Researcher: The target is an ArsC family transcriptional regulator from Halobacteria.

Target sequence: MTDTPLKFGFVCVQNAGRSQMSTAFAKRERTRRGLEDEVEILTGGTDPADEVHPEVVEAMQELGIDLSDRAPRPVSDDELNSCTVVATMGCSMLELDADIAVRDWALEDPHGQSVERVREIRDEIEKRVADLFDEYTG

Starting minibinder: QAQASDAGLSPRERRRRRWRRWRRRRFYRAYAELKAEFGYDLDPKKDPAKYREYRRKYQAILRENRRLRQLGKRLFQ

The predicted pose of the binder on its target:
Amino acid sequence: MTDTPLKFGFVCVQNAGRSQMSTAFAKRERTRRGLEDEVEILTGGTDPADEVHPEVVEAMQELGIDLSDRAPRPVSDDELNSCTVVATMGCSMLELDADIAVRDWALEDPHGQSVERVREIRDEIEKRVADLFDEYTG
Amino acid sequence: QAQASDAGLSPRERRRRRWRRWRRRRFYRAYAELKAEFGYDLDPKKDPAKYREYRRKYQAILRENRRLRQLGKRLFQ
Repeated sequence: MTDTPLKFGFVCVQNAGRSQMSTAFAKRERTRRGLEDEVEILTGGTDPADEVHPEVVEAMQELGIDLSDRAPRPVSDDELNSCTVVATMGCSMLELDADIAVRDWALEDPHGQSVERVREIRDEIEKRVADLFDEYTG
Repeated sequence: QAQASDAGLSPRERRRRRWRRWRRRRFYRAYAELKAEFGYDLDPKKDPAKYREYRRKYQAILRENRRLRQLGKRLFQ
């Protein structure tokens, strides 16, 4: 194992959709793979909303994942510069150190979309999170 | 300053946390009830008046949640 934990950051604008789904899937992958001591997860937004979007809460509940107690929060560049890799999802380029790996997932904002579109975005995020774990821990 | 855990919270902080949890549960329940009334497949092209009514009620839910959020800030500041 490495001398320090891996740290995965998941960031969008509002921290109320894409990054909350990403975080939930990352926590599930971490648990399924037995990596609680080896992977840290950071999430936040550049302009956080008041609540996780209800359509996102509902779509994740279909998978048995309850986001209703999650609170969107701001994230700082200092927090992100502590990460091994940062996945960004439709937010402005952050001013990050050159050593930080950045993945621009360019995912559509699920807020206000049909339930079918929200599910498509959710399922794409699930795949990308699993792939990220395979890349860094596999 | 210590990060709050439930064990480290004052009685006032515990009341504030309970208020926020209650407010969120109220918000998501109101949304679920709205969707039960209007359905998940309401088409604005097929029934624009019903869609406008849905939107008005949804906006009212958002405004009430914002009001309650601000009230909690005043009560538990």

Modeller: All structures, and every verdict on whether binding rises, falls or holds, are computed rather than measured.

Researcher: What does F27Y+A32L+Y40F do to the binder?

Modeller: Computed binding drops sharply. Originally, F27 rests against target E51 and P54, A32 grazes target E58, and loop residue Y40 hydrogen-bonds to that glutamate. Phenylalanine lacks the hydroxyl for this bond, but the mutant cannot be placed reliably, so the cause is uncertain.

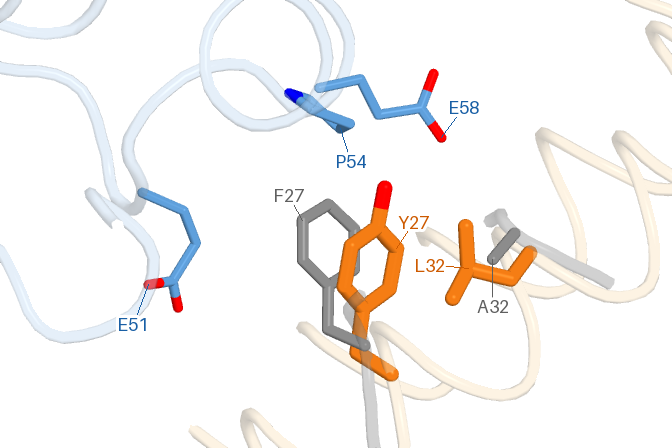
F27Y and A32L overlaid on the starting pose near target E51, P54 and E58, with old side chains gray, new ones orange and target residues blue. Throughout, dashed lines are the polar contacts of just the one model drawn; the description keeps to bonds found in a majority of the models.

Researcher: And F27Y+L62Y+R69S?

Modeller: It is predicted to bind more tightly and becomes the template for further changes. In helix 2, L62 has no lasting contact, whereas Y62 hydrogen-bonds to target Q14 and lies against H111. S69 replaces a salt bridge to target D50 with a hydrogen bond. In helix 1, Y27 keeps target P54 but leaves E51. The whole binder shifts too, so credit is hard to assign.

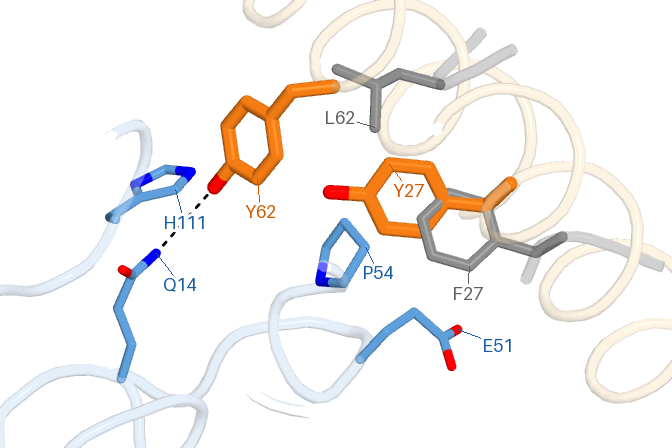
F27Y and L62Y with target Q14, E51, P54 and H111.

Researcher: How about R23F+Y28R, in helix 1?

Modeller: That is predicted to be strongly deleterious, with no dependable binding geometry. The template's R23 forms a salt bridge with target E51, while Y28 hydrogen-bonds to the target's V52 backbone and nestles against P54, V57 and S68. Losing either the charge pair or the ring's fit could be responsible.

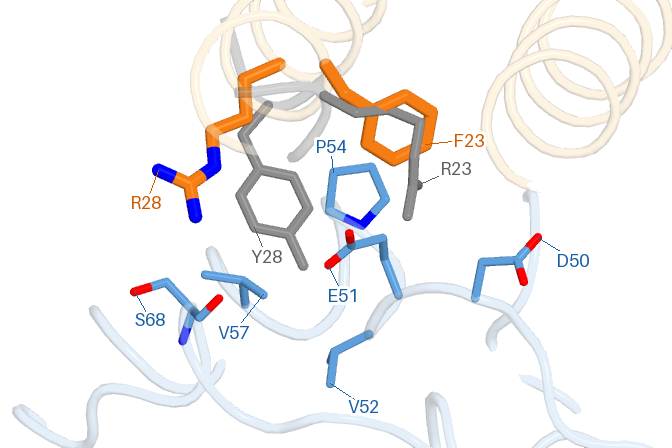
R23F and Y28R with target E51, V52, P54, V57 and S68.

Researcher: What happens with S69K?

Modeller: Computed binding goes down, although lysine makes a salt bridge to target D50 where serine makes a hydrogen bond. A short polar side chain may suit this spot better than a long, flexible one.

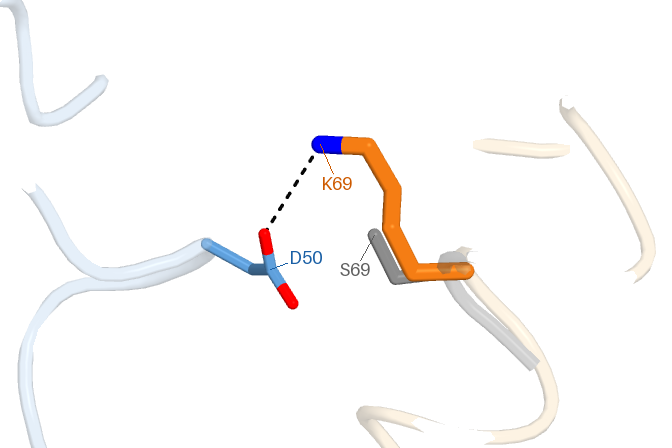
S69K beside target D50.

Researcher: And Y27I+R55S+Y58F?

Modeller: It is predicted to weaken binding greatly. In the template, Y27 covers target P54, R55 and Y58 hydrogen-bond to the target's G112 backbone, and Y58 also bonds to target E55 and H111. Shortening the arginine and removing Y58's hydroxyl plausibly dismantle this network, though there is no trustworthy mutant structure to check.

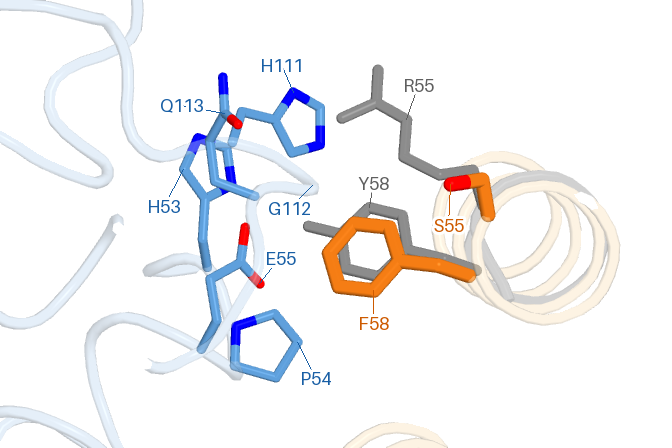
Y58F and R55S overlaid on the template's pose near target E55, H111 and G112.

Researcher: What about Y51V+S69K?

Modeller: This mutant is predicted to bind more weakly. Valine loses the contact that Y51, in helix 2, makes with target S114, and K69 again pairs with target D50. Since S69K is unfavorable alone, valine's share is unclear.

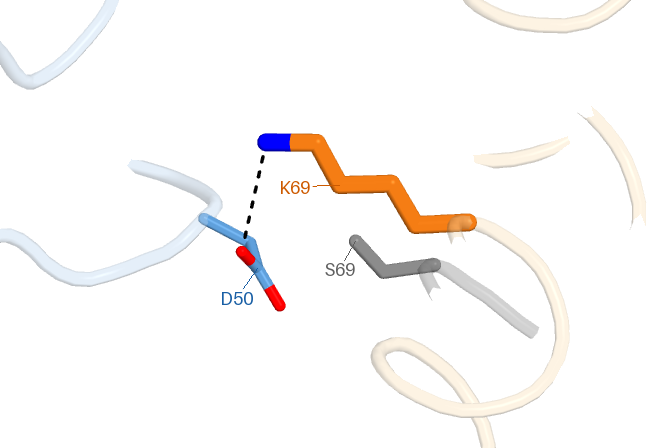
S69K with target D50.

Researcher: And R23Y+S69R?

Modeller: Computed binding falls steeply, and the binder's placement is uncertain. Tyrosine cannot reproduce R23's salt bridge to target E51, and arginine puts a long side chain where serine bonds to target D50. Either could contribute.

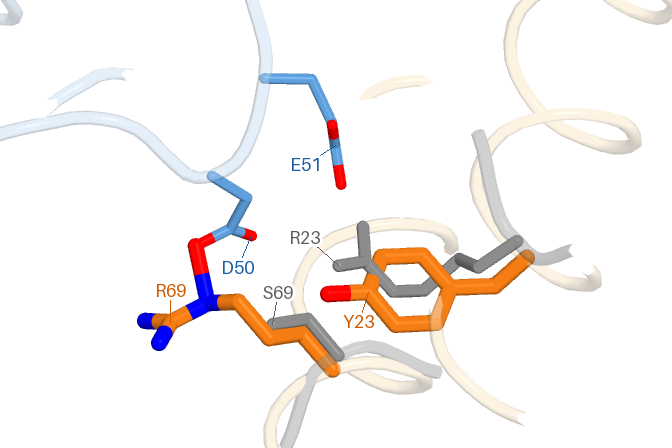
S69R and R23Y with target D50 and E51.

Researcher: What does K35R+Y40L do?

Modeller: Computed binding goes up, making this the template. R35, in helix 1, keeps lysine's contact with target V115 and adds a salt bridge to E58. L40 gives up tyrosine's hydrogen bond to that glutamate, while binder Y31 gains one. The pair doesn't reveal which change matters.

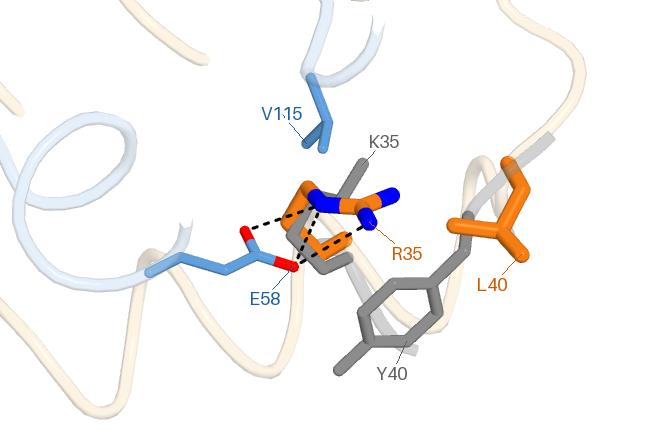
K35R and Y40L with target E58 and V115.

Researcher: How does R23Y+R66W fare?

Modeller: It is predicted to bind far more weakly. Y23 touches and hydrogen-bonds to target E51 in place of the salt bridge, while W66, like the arginine before it, only brushes target D50. Removing two positive charges near an acidic patch may be costly, even though binder R20 now pairs with target E51.

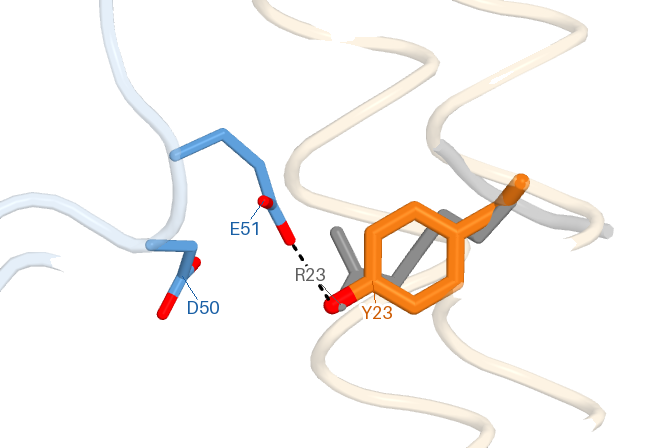
R23Y with target D50 and E51.

Researcher: And R24E+Y58S+N65R?

Modeller: That is predicted to be severely deleterious, with no convincing complex. The template's R24 leans on target E51 and pairs with D69, both of which could repel glutamate. Serine is probably too short to span target E55, H111 and G112 as Y58 does. N65 hardly reaches target E51, and the three effects can't be separated.

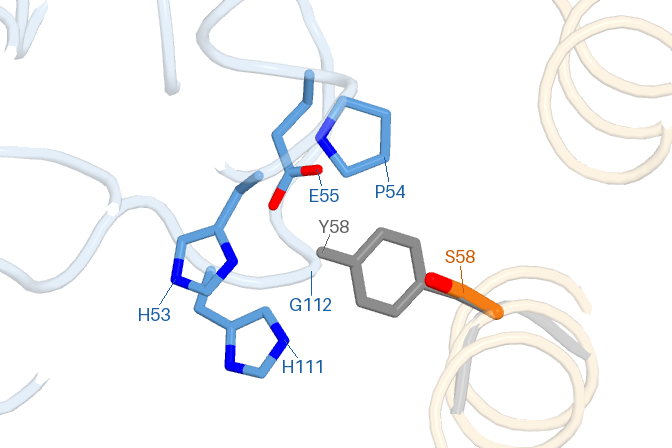
Y58S overlaid on the template's pose near target E55, H111 and G112.

Researcher: What about Y51F?

Modeller: It is predicted to be beneficial and is carried into the template. Both rings sit against target S114, and binder loop residue P44 now joins in. The hydroxyl appears unnecessary, and removing it may allow a closer fit.

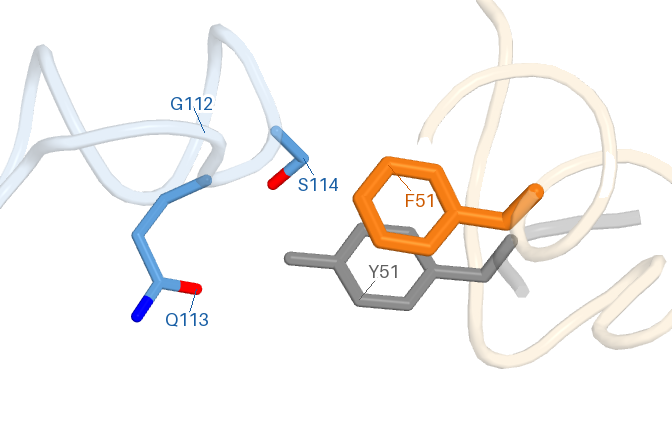
Y51F with target G112, Q113 and S114.

Researcher: And Y62L, restoring the starting residue?

Modeller: Computed binding goes down. Leucine loses the hydrogen bond to target Q14 and scarcely meets H111. Binder Y58 also loses its bond to the target's G112 backbone, and S69 its snug contact with target D50, suggesting that Y62 steadies this helix on the target.

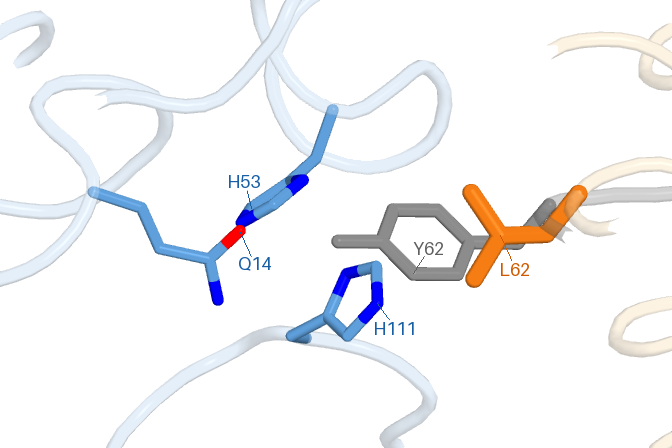
Y62L with target Q14, H53 and H111.

Researcher: What happens with R35A?

Modeller: It is predicted to be roughly neutral. Arginine's contacts with target E58 and V115 disappear, as do binder Y31's with E58. Binder L40 may compensate by touching that glutamate and making a backbone hydrogen bond to target R119.

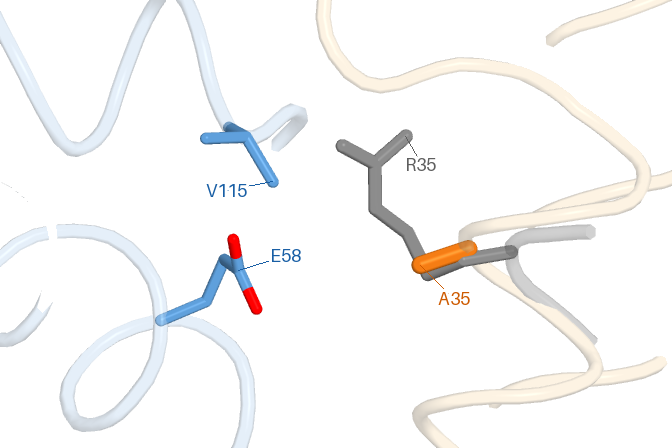
R35A with target E58 and V115.

Researcher: And R23N+Y31K+P44T?

Modeller: Computed binding goes far down. These changes replace the arginine paired with target E51, the ring lying across target P54, E55 and E58, and the proline against target S114. Without a reliable mutant structure, none can be singled out.

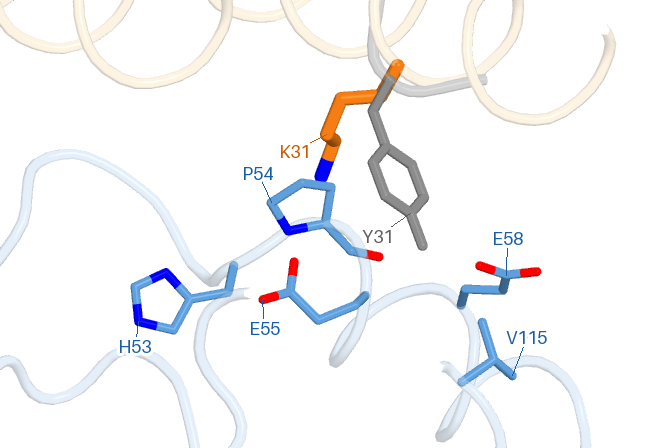
Y31K overlaid on the template's pose near target P54, E55 and E58.

Researcher: How about R24F?

Modeller: It is predicted to weaken binding. Phenylalanine still rests on target E51 but cannot form the salt bridge to D69, and binder Y31 loses its hydrogen bond to target E58. New contacts elsewhere apparently don't make up the difference, so charge seems useful here.

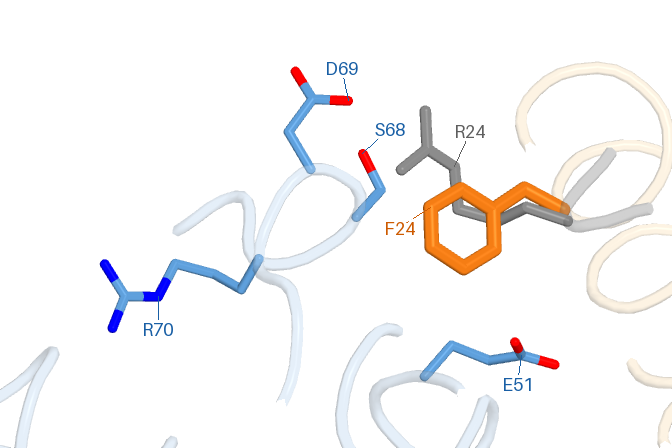
R24F with target E51, S68, D69 and R70.

Researcher: And R35Q?

Modeller: Computed binding stays about level, and the template keeps R35. Glutamine loses the salt bridge to target E58 and only skims V115, which binder L40 now touches. Binder Y31's hydrogen bond goes too. As with alanine, these bonds to target E58 look dispensable.

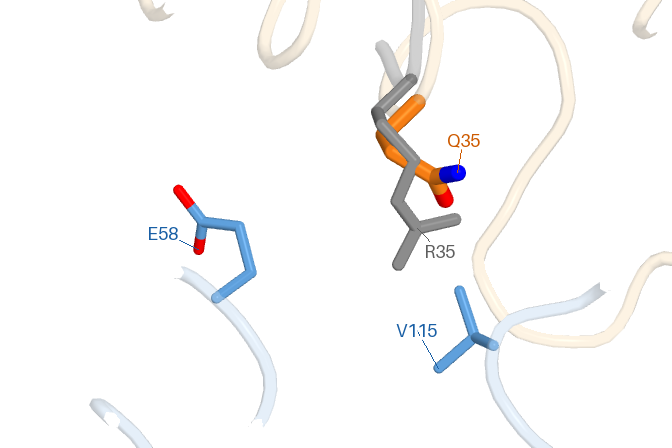
R35Q with target E58 and V115.

Researcher: Which design comes out best overall?

Modeller: The one carrying F27Y+K35R+Y40L+Y51F+L62Y+R69S, which has a confidently modelled interface and is predicted to bind far more tightly than the start.

Final sequence: QAQASDAGLSPRERRRRRWRRWRRRRYYRAYAELRAEFGLDLDPKKDPAKFREYRRKYQAIYRENRRLSQLGKRLFQ

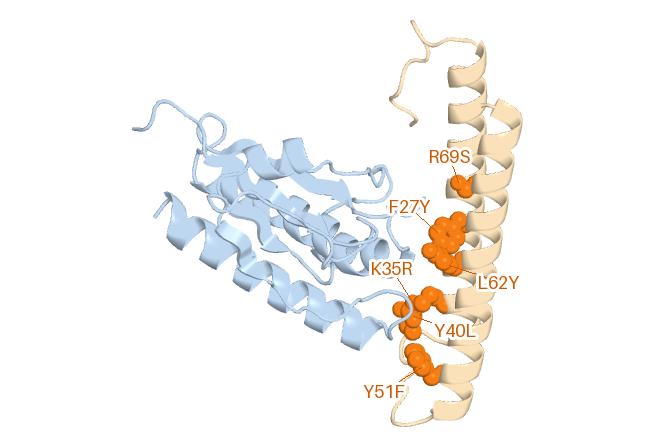
The final complex, with the target pale blue, the binder pale orange and side chains that differ from the start as orange spheres.

Researcher: What does this target want from a binder?

Modeller: The predictions favor arginines and aromatic rings on helix 1. R20, R23 and R24 meet the target's acidic E51 and D69, while Y27, Y28 and Y31 surround target P54. On helix 2, they favor tyrosines that both cover and hydrogen-bond to the surface: Y58 at target E55, H111 and G112, and Y62 at target Q14 and H111. They also prefer phenylalanine at binder position 51 and a small polar serine at 69, while 35 is tolerant.

They disfavor lysine at 69, leucine at 62 and losing the charge at 24. Replacing binder R23, Y28, Y31 or Y58 also looks risky, though that evidence comes only from combined changes.